# Fitting a helical minibinder to a YbaB/EbfC protein

The target is a nucleoid-associated protein of the YbaB/EbfC family from Candidatus Buchananbacteria. Its site combines helical surfaces with a nonpolar tail, and a 64-residue minibinder lays two helices against it.

Target sequence: MFSKLKQFNDLRHQAHDLQRLLGAERVTVERQGVTVVVDGNQQVISLSIPPELGPATLEQMLPGMFNDATAKVQQLIAQKMQRGEISLPQF

Starting binder: ESEIERELDRLMEELKEIVSRIREALASGKTSLAGKYLQEFMSLFKRFDRVLREYEAEIFEKLQ

Structure prediction before any mutation:
């Protein structure tokens, strides 16, 4: 019982440390003055839209911009793992 | 074993499998895939963490 609980808590601590490290990372995607900033946990930090862009243009642009941000975060994470800057949880 | 403990054991095995996939992707130079798997790991861990809090509450009640 207590051995299993320790094992679960060790994983929790390792994952929380990882979440904190990823939360400090920023990825930015910019197109036509629209700026999307996301962190390493894929949380959207900010979205900035120039006032001259209309809804139709934004609806066309934003899905691709968010998908690009997701991919860039995945690449950033992988690069950090390869450089030893992020440790995978140990079981 | 309680149902909560069995769920944690199952989630732990799923988390281990994802770590194995990350290691394989990195070894194969598939960096984008490794990054995607780490995000899947973090998502599944959120469920693990919620269930672990339930388990801790169950244990605390039994010690009262």
């Amino acid at each position: 019982m207590f051995s299993k609980l320790k094992q679960f808590n060790d994983l929790r601590h390792q994952a929380h440390d990882l979440q904190r490290l990823l939360g400090a990372e920023r990825v930015t995607v910019e197109r036509q003055g629209v700026t999307v900033v996301v962190d390493g946990n894929q949380q959207v930090i900010s979205l900035s839209i120039p006032p001259e862009l209309g809804p139709a243009t934004l609806e066309q642009m934003l899905p691709g911009m968010f998908n690009d941000a997701t991919a860039k975060v995945q690449q950033l994470i992988a690069q950090k793992m390869q450089r030893g800057e992020i440790s995978l949880p140990q079981f | 074993e309680s149902e909560i403990e069995r769920e944690l054991d199952r989630l732990m095995e799923e988390l281990k499998e994802i770590v194995s996939r990350i290691r394989e992707a990195l070894a194969s130079g598939k960096t984008s895939l490794a990054g995607k798997y780490l995000q899947e790991f973090m998502s599944l861990f959120k469920r693990f963490d919620r269930v672990l809090r339930e388990y801790e509450a169950e244990i605390f009640e039994k010690l009262q």

All structures and binding effects here are inferred by computation, not observed. Each mutant is compared with the parent sequence, the best binder so far.

## The middle of helix 2 and its surroundings

Binder Q39 hydrogen-bonds to target Q42 and Q74, while M42 rests against target L18 and Q19. What do Q39S and M42E do?

They are predicted to weaken binding and are dropped. S39 keeps only the bond to target Q42, and E42 just grazes target L22 and N41. A charged side chain probably suits the surface around target L18 less well than methionine.

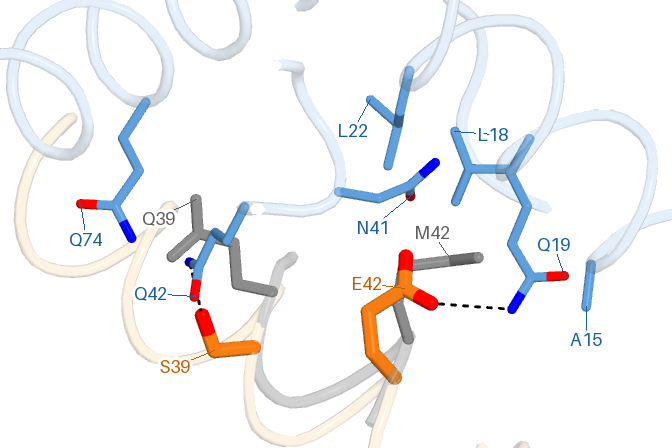
Q39S and M42E near target L18, Q19, Q42 and Q74, with old side chains gray, new ones orange and target residues blue. Throughout, dashed lines are the polar contacts of just the one model drawn; the text goes by what most predictions agree on, which may be fewer bonds.

Binder L38 touches target L18, I77 and M81, F41 touches target P89 and F91, and Y55 touches target L5 and F8. How do L38Y, F41L and Y55W fare?

Predicted binding is about the same, so the parent sequence stays. Y38 adds target L22 and W55 adds target M1 and K4, while L41 loses target F91. Gains and losses may cancel.

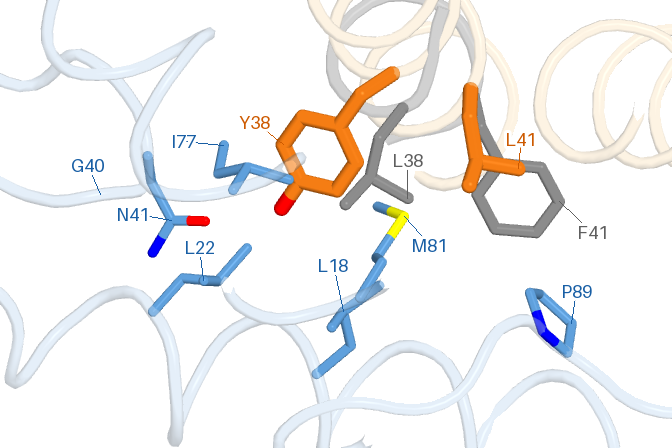
L38Y and F41L beside target L18, L22, I77, M81 and P89.

Binder L8 lies against target F8, while A34 and I59 skim target M81 and L5, respectively. What follows from L8H, A34W and I59V?

This mutant is expected to be a much weaker binder and is discarded. H8 shifts to target K4, W34 meets target Q74, I77 and M81, and V59 has no lasting contact. The bulky tryptophan may displace binder I22 and L38, which both lose contacts, though histidine could also contribute.

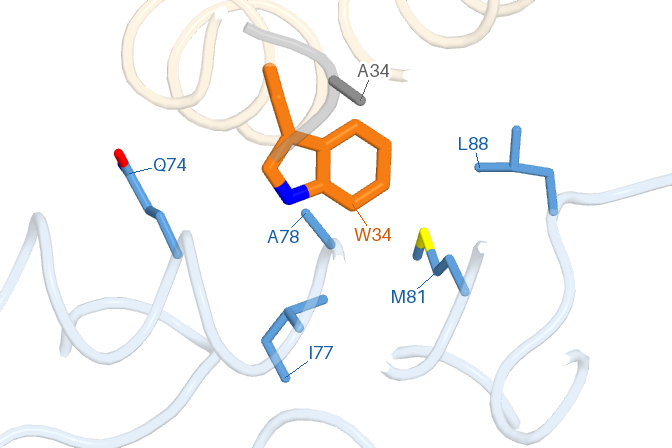
A34W beside target Q74, I77 and M81.

## Helix 1 and the edges of the site

Binder D9 and E56 form salt bridges with target K4 and R12, respectively, and K16 touches target F91. What is the effect of D9E, K16F and E56H?

Little change in binding is predicted, and none is kept. E9 retains its bridge, F16 adds target L11 and P89, and H56 trades its bridge for a hydrogen bond to target N9. Added nonpolar contact may offset the lost charge pairing.

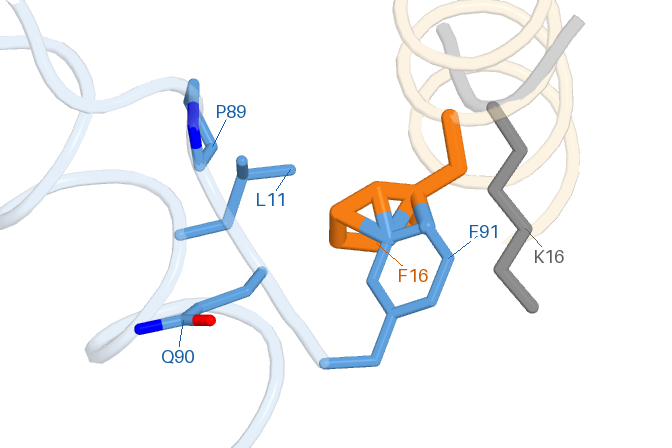
K16F with target L11, P89 and F91.

Binder M12 sits among target F8, L11 and F91, while T31, on helix 2, touches target Q82. What happens with M12Y and T31L?

The pair is predicted to strengthen binding, and this mutant becomes the parent sequence. Y12 keeps methionine's partners and adds target Q7, while L31 moves onto target A78 and Q79. Both larger side chains plausibly bury more surface, but neither can be credited alone.

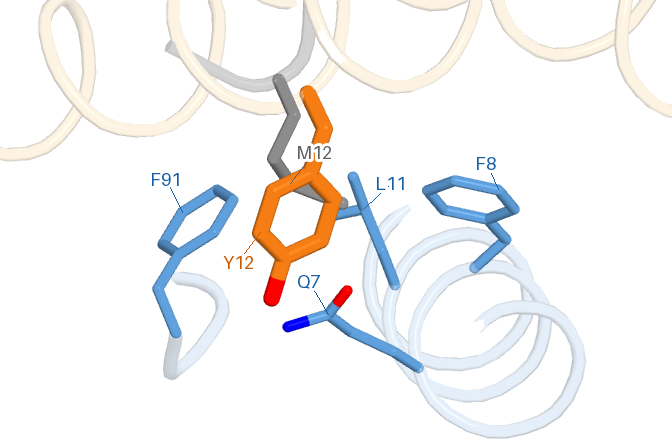
M12Y among target Q7, F8, L11 and F91.

Binder I22 contacts target M81 and L88, and K36 brushes target Q74. Where do I22T and K36R lead?

Expected binding stays level, and the parent sequence stands. T22 keeps both partners, perhaps because threonine branches like isoleucine, and R36 settles against target Q74.

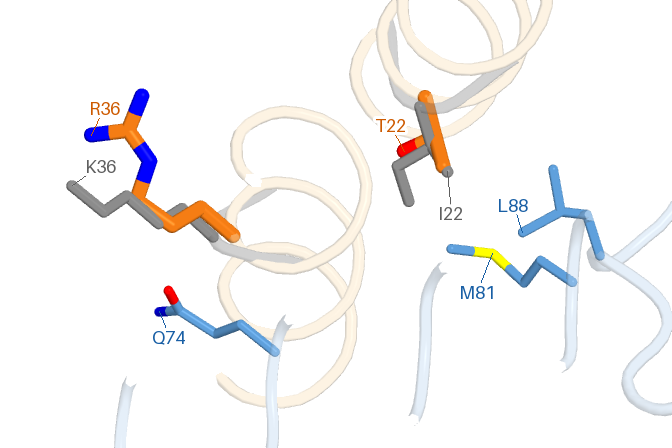
I22T and K36R near target Q74, M81 and L88.

Binder E5 pairs with target K4, Y12 covers target Q7, F8, L11 and F91, and Q39 now meets target Q42 and the G40 backbone. What about E5W, Y12F and Q39T?

The mutant is expected to bind comparably and is set aside. W5 exchanges the salt bridge for contact with target M1, K4, L5 and F8, and T39 still touches target Q42. F12 keeps tyrosine's partners, suggesting that the hydroxyl is dispensable.

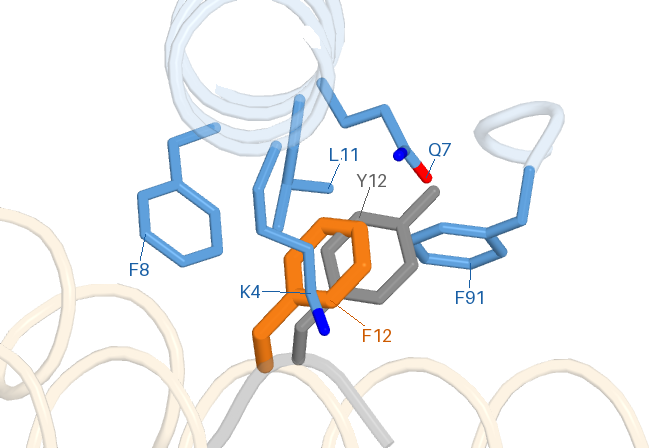
Y12F among target K4, Q7, F8, L11 and F91.

Binder A27 and R47 have no persistent target partner, and S32 only grazes target Q75. What do A27G, S32G and R47K bring?

They leave predicted binding essentially unchanged and are not adopted. None of the new residues holds a target contact, which probably explains the indifference.

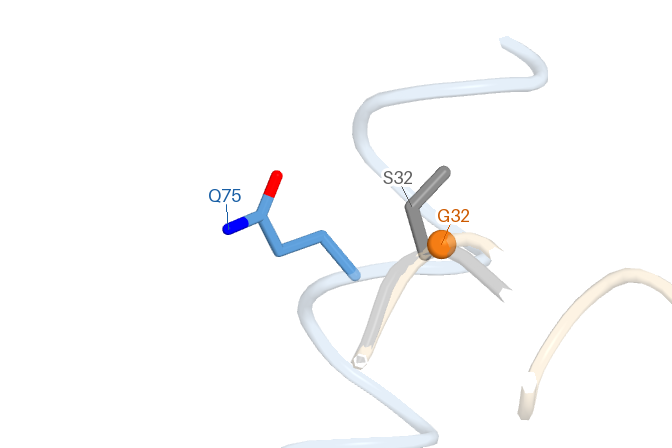
S32G near target Q75.

Binder E1 now lacks a stable partner, D9 pairs with target K4, and Y12 covers target Q7, F8, L11 and F91. How does the design respond to E1R, D9S and Y12R?

No clear shift in binding is predicted, so the parent sequence remains. R1 stays free and S9 loses the bridge. R12 keeps tyrosine's partners, presumably using the nonpolar stem of its side chain.

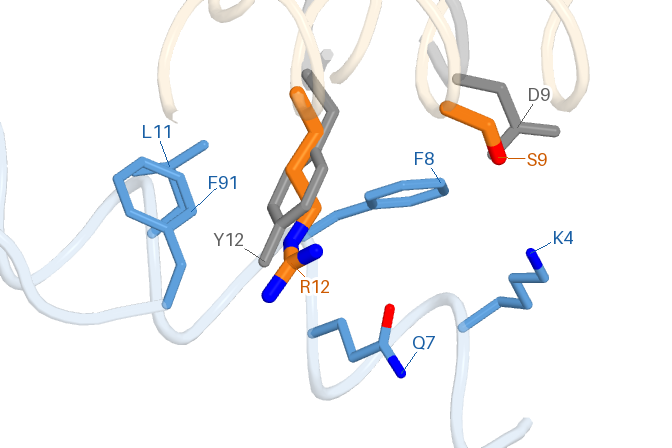
Y12R and D9S with target K4, Q7, F8, L11 and F91.

## Around target F8 and L11

Binder L8 touches target F8, and I59 lightly meets target L5. What comes of L8A and I59L?

Modelled binding is similar, and neither replacement is retained. A8 still reaches target F8 and L59 touches target M1, so position 8 seems not to need bulk.

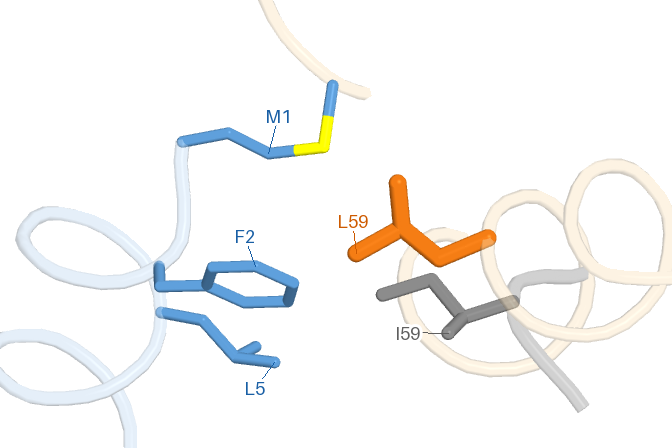
I59L near target M1, F2 and L5.

Binder L8 contacts target F8, L15 contacts target L11 and F91, and F48 contacts target F8 and L11. What results from L8N, L15D and F48Q?

These replacements are predicted to weaken binding greatly and are rejected. N8 and D15 keep the same neighbors, while Q48 turns to hydrogen-bond with target R12. Burying polar groups, especially charged aspartate, against this greasy patch likely strips their water without compensation.

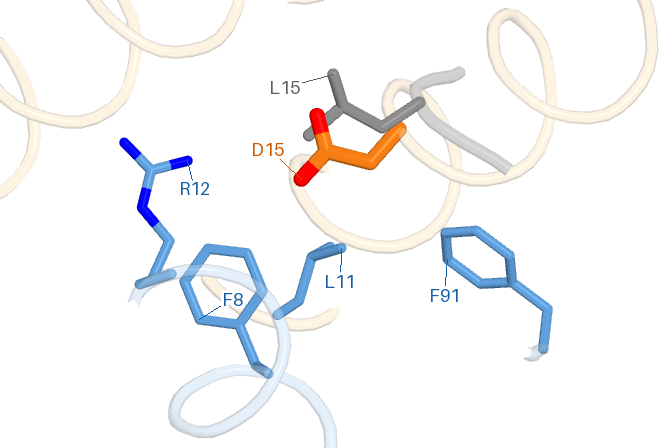
D15 from the L15D replacement beside target F8, L11, R12 and F91.

Binder L8 meets target F8, D9 bridges to target K4, and K46 has no regular partner. How do L8I, D9E and K46E compare?

Binding is predicted to hold steady, and the parent sequence is unchanged. I8 and E9 preserve those interactions, as seems reasonable for such similar side chains, while E46 stays off the target.

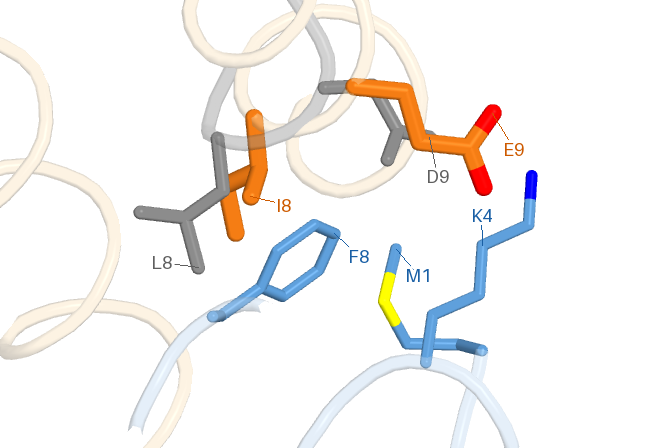
D9E and L8I with target M1, K4 and F8.

Binder L15 rests on target L11 and F91, and L52 on target F8 and R12. What happens with L15A and L52N?

The mutant is expected to bind about as well and is not carried forward. A15 retains only target F91, and N52 instead hydrogen-bonds to target N9, possibly compensating for lost nonpolar contact.

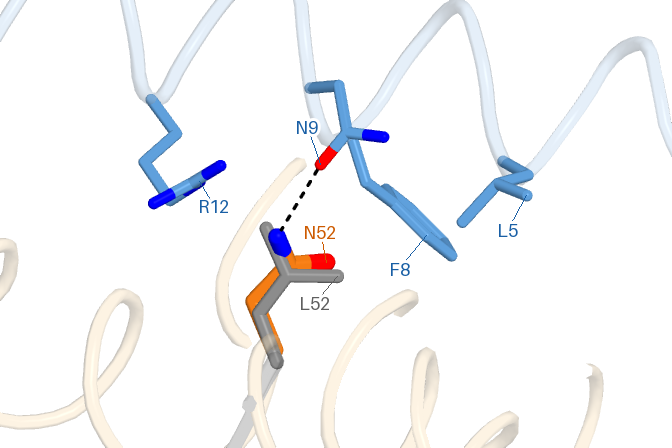
L52N near target F8, N9 and R12.

## Along helix 2

Binder K36 skims target Q74, L38 now touches target L22, I77 and M81, and Q39 meets target Q42 and the G40 backbone. What do K36R, L38F and Q39S do?

This mutant is expected to be a stronger binder and becomes the parent sequence. F38 adds target L18 and L88, S39 hydrogen-bonds to target Q42 and Q74, and R36 remains peripheral. The ring plausibly fills the nonpolar hollow more completely. K36R and Q39S appeared earlier in mutants that brought no gain, which points toward F38 without isolating it.

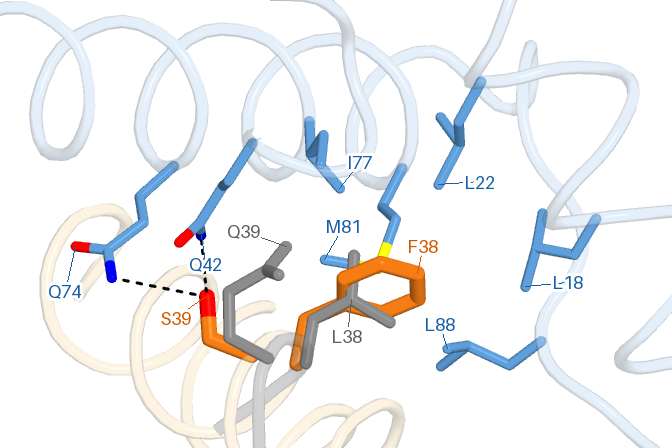
L38F and Q39S among target L18, L22, Q42, Q74, I77, M81 and L88.

Binder L31 now lies against target A78 and Q82, and L52 against target F8 and R12. What is the effect of L31A and L52P?

A large weakening of binding is predicted, and both are dropped. A31 scarcely reaches the target, and P52 keeps only target F8. Since asparagine was tolerated at position 52, proline's disruption of the helix is a likely cause, although shrinking L31 may also matter.

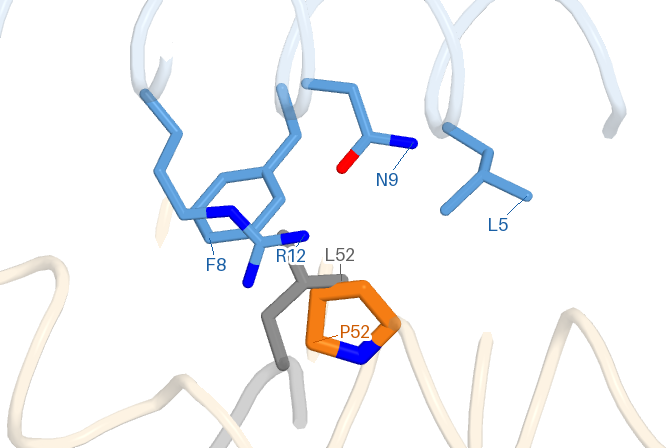
L52P near target L5, F8, N9 and R12.

Binder I22 touches target M81 and L88, which F38 also contacts along with target L18, L22 and I77. How do I22Y and F38Y fare?

Together they are predicted to weaken binding, so the parent sequence stays. Y22 keeps its partners, but Y38 loses target I77, M81 and L88. An earlier Y38 reached target I77 and M81 with I22 present, so the two tyrosines may crowd each other.

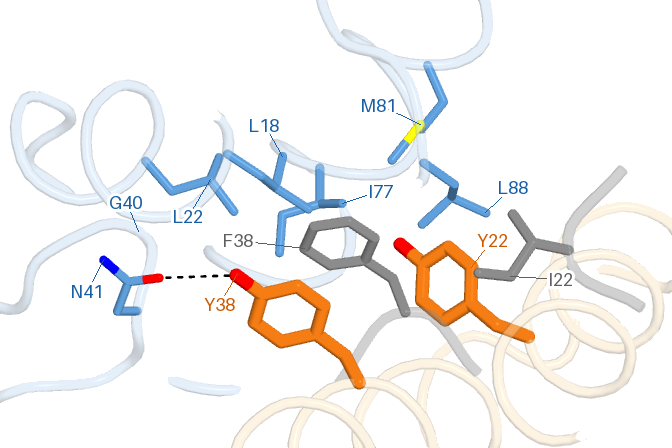
F38Y and I22Y beside target L18, L22, I77, M81 and L88.

## The whole interface

The best design carries M12Y, T31L, K36R, L38F and Q39S. It is expected to be a stronger binder than the start, and its interface is modelled with confidence.

Final binder: ESEIERELDRLYEELKEIVSRIREALASGKLSLAGRYFSEFMSLFKRFDRVLREYEAEIFEKLQ

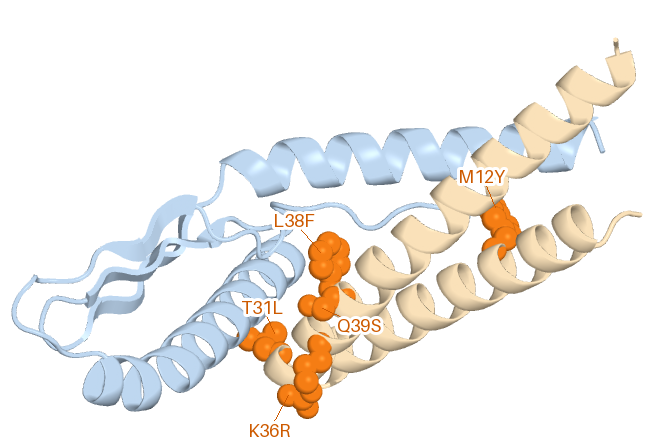
The final complex, with the target pale blue, the binder pale orange and side chains that differ from the start as orange spheres.

The predictions favor a broad nonpolar face. On the binder, that means phenylalanine at 38 among target L18, L22, I77, M81 and L88, leucine at 31 near target A78, and a large side chain at 12 over target F8, L11 and F91. Nonpolar binder residues at 8, 15 and 48 surround that last patch, while V19 and I22 meet the target's tail and M42 and F45 cover its first helix.

Polar contacts border this face: binder S39 bonds to target Q42 and Q74, and D49 pairs with target R12. The salt bridges from binder D9 and E56 appear replaceable.

Judging from combined replacements, the predictions disfavor making binder positions 8, 15 and 48 polar together, glutamate at 42, tryptophan at 34 with histidine at 8, paired tyrosines at 22 and 38, and proline at 52 with alanine at 31.